# Shaping a nanobody against a class II aldolase domain protein

A glutamate on a helix, with two leucines close by, marks this site on the class II aldolase/adducin N-terminal domain-containing protein from Alkalispirochaeta. The binder is a nanobody, and both chains are numbered sequentially, without an antibody scheme. All structures and changes in binding here come from computation, not experiment.

Target sequence: MLLVMNMEGDVLEGEGRPSTEYKLHREVYRRRSDITAVIHAHPPKAVAFTIAGRRLDTGLLPECVVTLGNVPVAPYALPGTEALPRSMTELICLSDVVLLARHGSVTAGTSLGEAFKKLEKLEQCAQIQLYAEALGGPKPFSSREIADLEGLRGHYGVNSRTMSFGEA

Starting nanobody: QVQLQESGGGLVQPGGSLRLSCAASGSISSFYFTGWYRQAPGKQRELVAAIIEGYPPAYADSVKGRFTISRDNAKNTVYLQMNSLKPEDTAVYYCTALSAEDGEYYWGQGTQVTVSS

Backbone model:
């Protein structure tokens, strides 16, 4: 289910009932005054990592390093309860993109297009990692290579809030 | 039931250092997220530093390179080493933790840090 809402709580896109997960959108807007668009979705490949207990490594692809950063996973919380938005509250303060264990994703941006592009890249990164695993496993970048990529964010005008892949 | 207790605050001169501690007690199994927030008078509470289980530490831009968060699992304690302190760092510092068991955040009562000449 894809649910798109604006800051006033109007459902802009989505099937089904927004009342069960509306609180996710509301919580993001409460904590992030810089955000004007939020997408909650159930990307199957990205979610699969949270079910398998495997880390989705966005550090495997240059554009995912630059645009997504290191994506945190909120621990499992019962859908439809206040525990769900609370599980991600502090994580969304650190990252525009958060995975919800056994459930879905939340992506945030200053426009619906921006938030949707983050969702697409998240699922693309998950898909490519699945293929790399099937081919014998991914080979990660070095710490130097990651640092170089993170340094490119300003050059490309990336304004997303992201978590780094490694700091001393 | 989880309780968090901060300590280590105080008055320090600009350029000085302090180390804050946050000791957790009670029924404790594991914390997914632990972090430090601060709130200056008349301002919103802001995240300073965090440890997310399985991830490198995260820091607010304003403190990167000056502050270091760490955790001692044996003592069930989270630390914030604050170096090169500035008057802008003056605030009440709060420790928080998210329990993986119940999905709830726990907060300490806060410790005052004052940086003045």
């Amino acid at each position: 289910m894809l649910l798109v809402m604006n800051m006033e709580g109007d459902v802009l896109e989505g099937e089904g009932r927004p009342s069960t997960e509306y609180k996710l959108h509301r919580e993001v807007y409460r904590r992030r005054s810089d955000i004007t668009a939020v997408i909650h979705a159930h990307p199957p490949k990205a979610v699969a990592f949270t079910i398998a207990g495997r880390r989705l490594d966005t550090g495997l692809l240059p554009e995912c390093v630059v645009t997504l950063g290191n994506v945190p996973v909120a621990p499992y919380a019962l859908p439809g309860t206040e525990a769900l938005p609370r599980s991600m509250t502090e994580l969304i303060c650190l990252s525009d993109v958060v995975l919800l264990a056994r459930h879905g994703s939340v992506t945030a941006g200053t426009s619906l297009g921006e938030a949707f592009k983050k969702l697409e890249k998240l699922e693309q990164c998950a898909q490519i990692q699945l293929y790399a695993e099937a081919l014998g496993g991914p080979k990660p970048f070095s710490s130097r290579e990651i640092a170089d990529l993170e340094g490119l964010r300003g050059h490309y005008g990336v304004n997303s809030r992201t978590m780094s892949f490694g700091e001393a | 039931q989880v309780q968090l207790q901060e300590s280590g605050g105080g008055l320090v001169q600009p350029g000085g250092s302090l180390r804050l501690s946050c000791a957790a007690s009670g029924s404790i199994s594991s914390f997914y997220f632990t972090g430090w927030y601060r709130q200056a008078p008349g301002k919103q509470r802001e995240l300073v530093a965090a440890i997310i289980e399985g991830y490198p530490p995260a820091y607010a831009d304003s403190v990167k390179g000056r502050f270091t968060i760490s955790r001692d699992n044996a003592k069930n304690t989270v630390y914030l080493q604050m170096n090169s302190l500035k008057p802008e760092d003056t605030a009440v510092y709060y420790c928080t933790a998210l329990s993986a068991e119940d999905g709830e955040y726990y907060w300490g009562q806060g410790t005052q840090v004052t940086v003045s000449s």

## 1. What does Y32M/F33N/P57N do in CDR1 and CDR2?

Prediction: Affinity is lower. In the starting design, binder Y32 hydrogen-bonds to the backbone of target V73 and rests against V73, P75 and L91. Binder F33 lies on target E90, while P57 has no steady partner. The variant cannot be placed reliably, and no single substitution can be blamed.

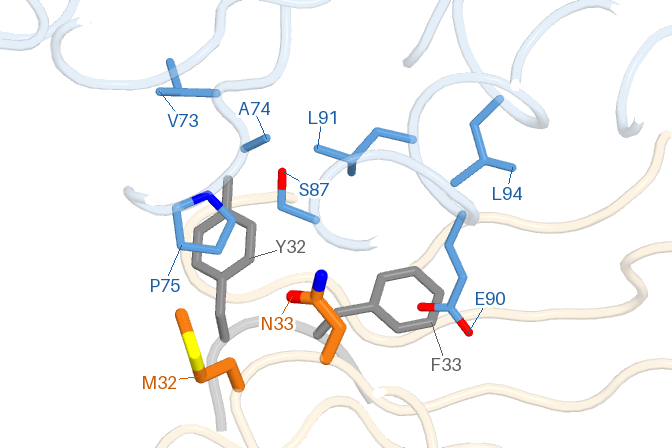
Y32M and F33N near target V73, P75, E90 and L91, with old side chains gray, new ones orange and target residues blue. In every panel, a dashed line is a polar contact in that particular model; the text goes by what most predictions agree on, which may be fewer bonds.

## 2. What follows from Y32F alone?

Prediction: The effect is negative. Phenylalanine keeps the ring but lacks the hydroxyl that can bond to the target's V73 backbone. The binding pose becomes uncertain, suggesting that a ring alone is insufficient here.

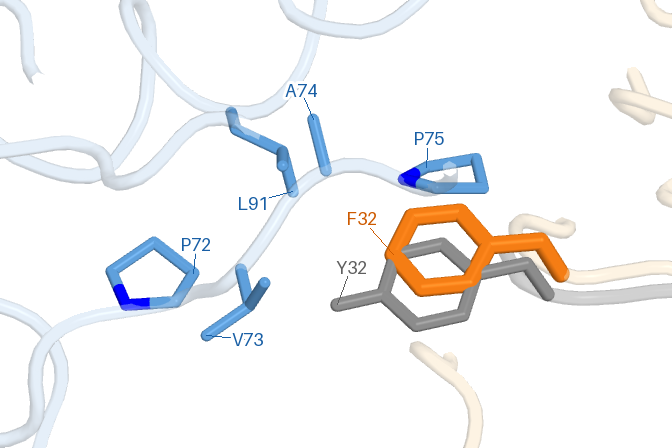
Y32F beside target V73, P75 and L91.

## 3. How does F33A/P56H fare?

Prediction: The pair is deleterious. It removes the CDR1 ring covering target E90 and the rigid CDR2 proline lying against target F165 and G166. Either loss could matter, but no dependable pose emerges to tell them apart.

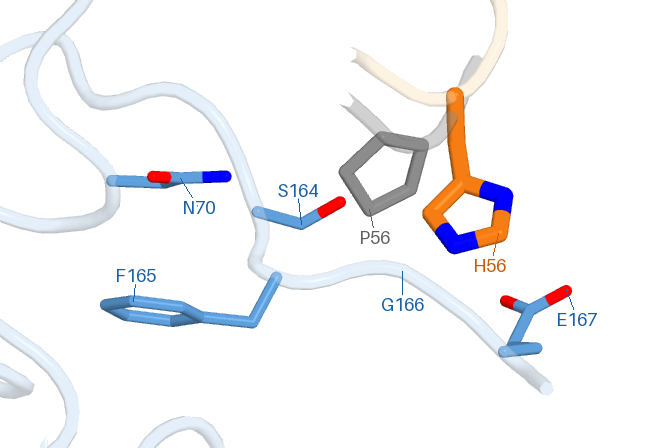
P56H near target S164, F165 and G166.

## 4. What comes of reversing a CDR2 charge with E53R?

Prediction: Affinity falls. Binder E53 has no steady contact with the target, and the variant's placement is uncertain, so contacts do not explain this result.

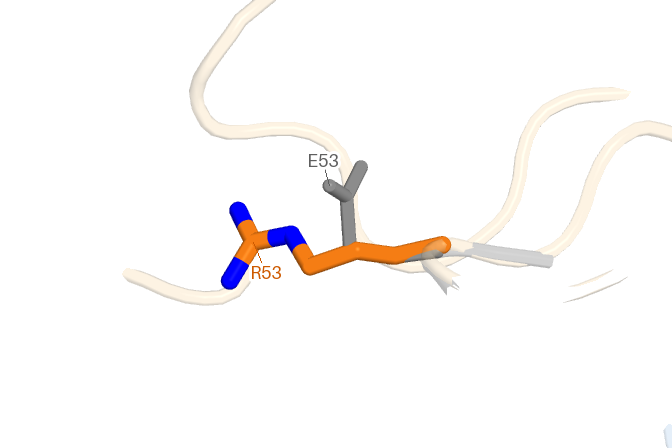
E53R, with no target residue near enough to be drawn.

## 5. What does Y105L do in CDR3?

Prediction: The substitution is roughly neutral. Binder Y105 rests on target E90 and hydrogen-bonds to its backbone. Leucine keeps only the packing, so that bond appears dispensable. The starting design remains the best so far.

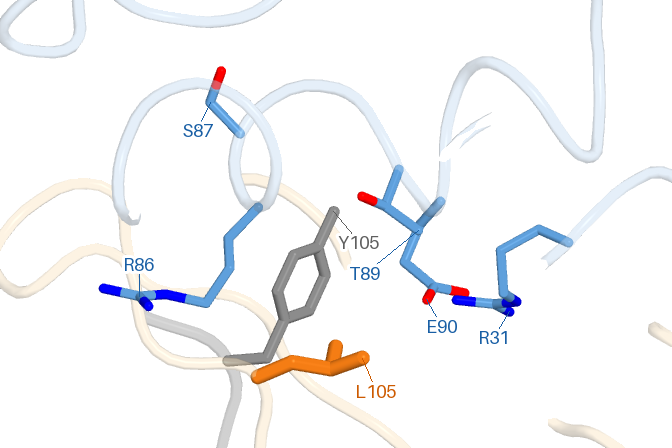
Y105L beside target E90.

## 6. How does CDR3 respond to L98Q/A100E/G103I?

Prediction: Affinity is much higher, making this the best design so far. Binder G103 only grazes target R86, whereas isoleucine reaches A77, A83 and S87. Binder Q98 lies on target P75 as leucine did, and position 100 has no steady partner before or after. Elsewhere, binder Y105 gains target T89, and binder Y32 loses target L91.

Covering a small patch of target with a nonpolar side chain is a plausible source of the gain, though the three substitutions are not tested separately.

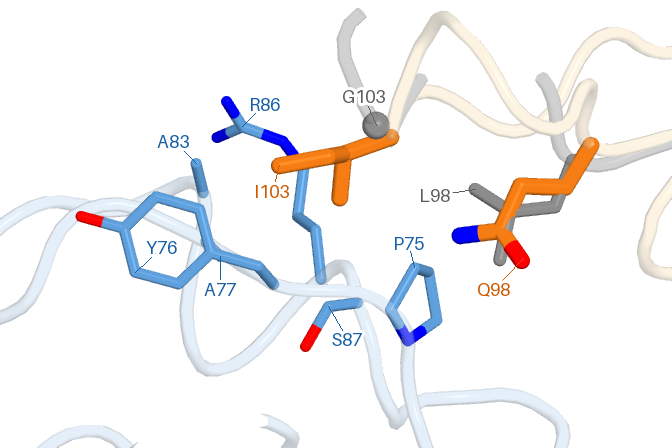
G103I and L98Q near target P75, A77, A83 and S87.

## 7. What happens with Y105K?

Prediction: The effect is positive, and K105 is kept. The tyrosine lies against target T89 and E90. Lysine stays on E90 and adds a salt bridge to it, which probably outweighs the like charge of target R31 nearby.

Hydrogen bonds shift too. Binder Y32 moves from the backbone of target V73 to that of S87, binder Y37 reaches target R31, and binder Q98 bonds to the target's R86 backbone. Binder F33 and I103 lose their packing on target L91 and A77, respectively.

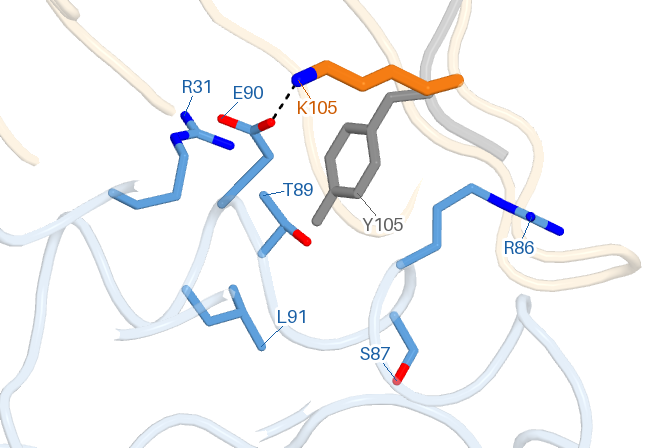
Y105K near target R31 and E90.

## 8. What does A50V do in CDR2?

Prediction: It is strongly deleterious. Alanine and valine both merely brush target L94, so the added bulk gains nothing. Binder Y37 and Q98 lose their hydrogen bonds to target R31 and R86, and binder I103 leaves target P75. The branched side chain may disturb how the nanobody sits.

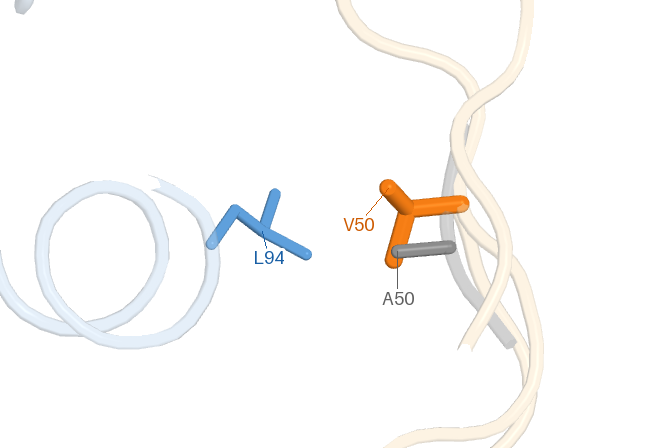
A50V beside target L94.

## 9. What about A58S, further along CDR2?

Prediction: Affinity rises, and S58 is carried forward. Serine rests on target L94 just as alanine does, and binder Y32 regains target L91. The new hydroxyl shows no bond to the target, so the benefit may be indirect.

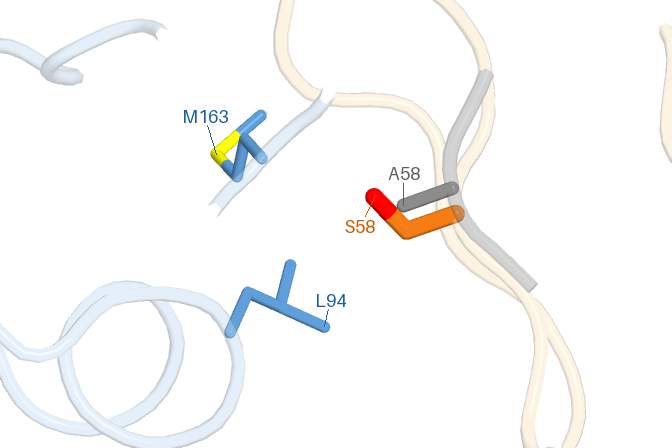
A58S near target L94 and M163.

## 10. How does Y55L change binding?

Prediction: Affinity is about the same, and tyrosine stays. Binder Y55 spreads over target R55, N70, V71, P72 and M163, with a hydrogen bond to the V71 backbone. Leucine retains only N70, P72 and M163. Nonpolar coverage of that patch seems to be enough.

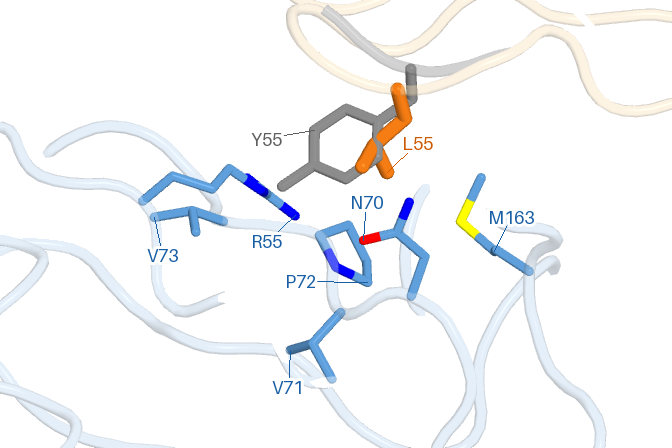
Y55L among target N70, V71, P72 and M163.

## 11. What does the larger side chain of I103W do?

Prediction: The substitution reduces affinity. Binder I103 now sits against target P75, A83, R86 and S87, and its backbone hydrogen-bonds to R86. Tryptophan extends to target Y76 and A77 but loses that bond. Binder Y55 gains a bond to the target's V73 backbone, while binder Y32 leaves target L91. The large ring may cover more surface at the expense of fit.

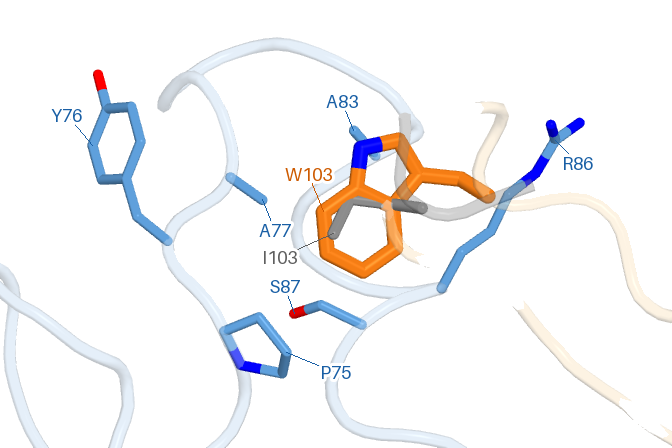
I103W near target P75, Y76, A77 and R86.

## 12. And what does the charge of I103E do?

Prediction: Affinity is much lower. Of isoleucine's partners, glutamate keeps only target A83. Binder Y55 again bonds to target V73, but binder Y32 loses packing on target S87 and L91, and binder E104 loses its salt bridge with target R86. A carboxylate probably suits this patch poorly despite the neighboring arginine.

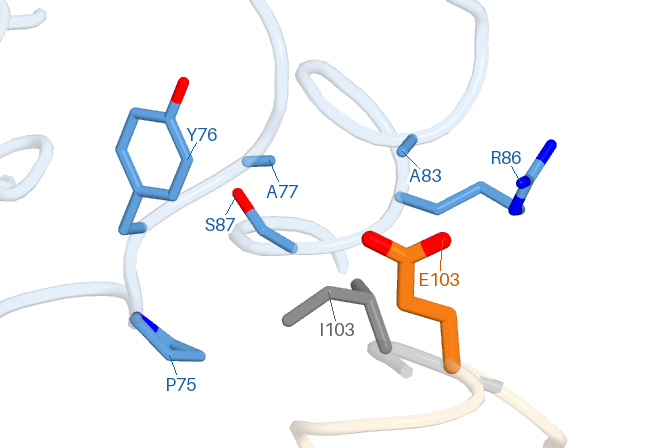
I103E near target A83, R86 and S87.

## 13. How does I52V/D102T fare?

Prediction: The pair is beneficial and joins the best design so far. In CDR2, the shorter valine keeps isoleucine's contacts with target L91 and M163 but gives up L94. In CDR3, threonine only skims target R86, as aspartate did. No new contact explains the gain, and neither substitution can be credited alone.

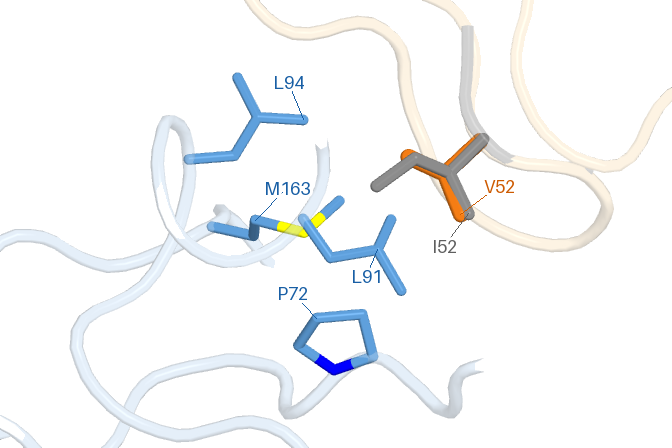
I52V near target L91, L94 and M163.

## 14. What follows from Y32R/G54F?

Prediction: The effect is strongly negative. Binder R32 keeps target P75 and bonds to the V73 backbone, but abandons tyrosine's contacts with S87 and L91. In CDR2, binder G54 makes a backbone hydrogen bond to target R55, which phenylalanine scarcely reaches.

Binder A50 settles onto target L94, but binder Y37 loses target R31, and binder I103 loses target A83 and its bond to R86. Either substitution could drive these shifts.

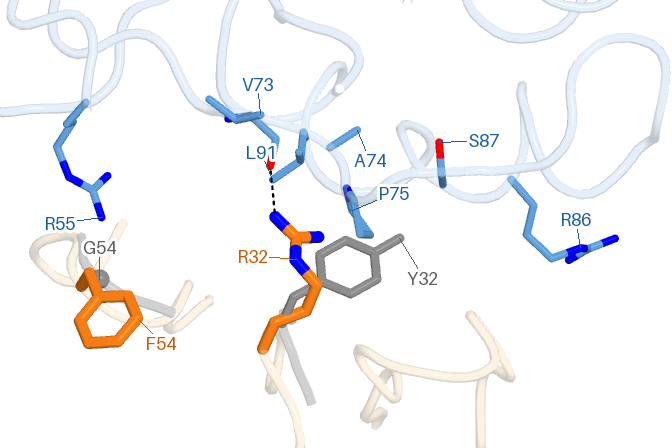
Y32R and G54F near target R55, V73, P75 and L91.

## 15. What if the pairing is Y32R/P56I?

Prediction: Affinity drops sharply. Binder R32 and A50 behave as in the previous variant. Replacing binder P56 with isoleucine keeps target G166 but trades F165 for S164. Binder Y37 and G54 lose their bonds to target R31 and R55, and binder Y55 no longer packs against target V71.

Arginine is the shared suspect, perhaps because it cannot replace the ring against target L91, but it is never tested alone.

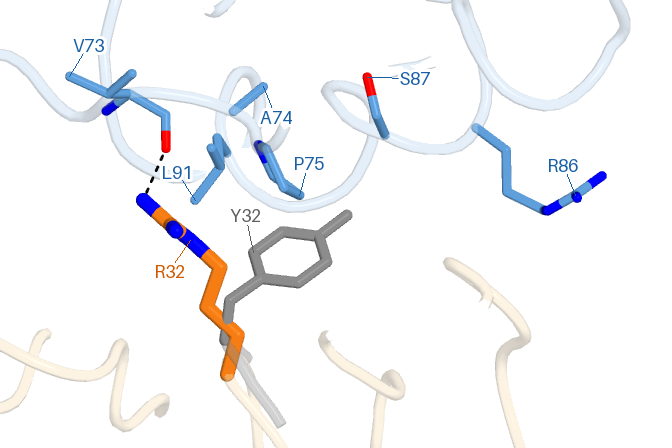
Y32R near target V73, P75, S87 and L91.

## 16. What does F33I/S58G/T102S do across the three CDRs?

Prediction: The combination is strongly deleterious. Binder I33 still lies on target E90, but G58 largely loses serine's contact with target L94, and S102 loses even threonine's faint touch on target R86. Framework L47 gains target E90 and C93, while binder Y37 loses target R31, and binder I103 loses target P75 and its bond to R86. Smaller side chains may let the binder shift, though their effects cannot be separated.

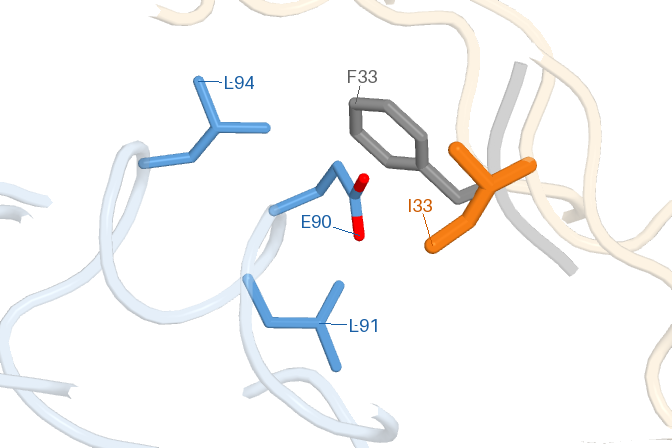
F33I beside target E90, L91 and L94.

## What does this target want from a binder?

The best design overall is variant 13, carrying I52V/A58S/L98Q/A100E/D102T/G103I/Y105K. Its predicted affinity is much higher than the starting design's, and its interface is modelled with confidence.

Final nanobody: QVQLQESGGGLVQPGGSLRLSCAASGSISSFYFTGWYRQAPGKQRELVAAIVEGYPPSYADSVKGRFTISRDNAKNTVYLQMNSLKPEDTAVYYCTAQSEETIEKYWGQGTQVTVSS

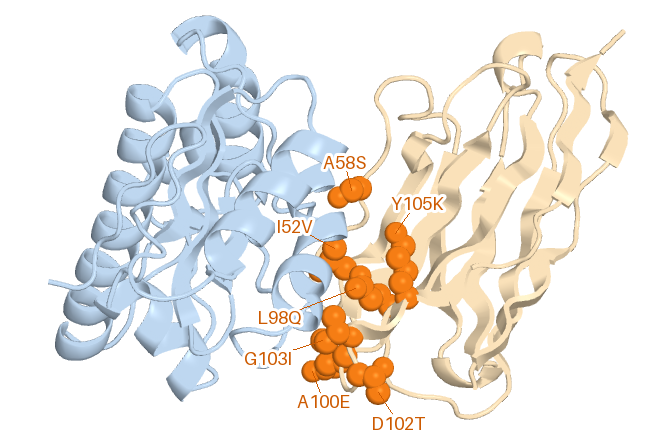
The final complex, with the target pale blue, the binder pale orange and side chains that differ from the start as orange spheres.

Around target E90, the predictions favor lysine at binder position 105 for a salt bridge, alongside the packing of F33 and hydrogen bonding from framework Y37. Near target P75 and S87, they favor tyrosine at 32, with both ring and hydroxyl, and a medium-sized nonpolar residue, isoleucine, at 103. Binder Q98, E104 and the backbone of I103 supply polar partners for target R86.

Over target L91, L94 and M163, the favored design uses modest side chains: L47, V52 and S58, with alanine retained at 50. Binder position 55 accepts tyrosine or leucine against the target loop around P72. Its neighbors G54 and P56 are worth keeping, although they are only changed in combinations.

The predictions argue against replacing Y32, enlarging A50 to valine, placing arginine at 53, or putting tryptophan or glutamate at 103. They favor side chains that preserve the surrounding fit over those that simply touch more of the target.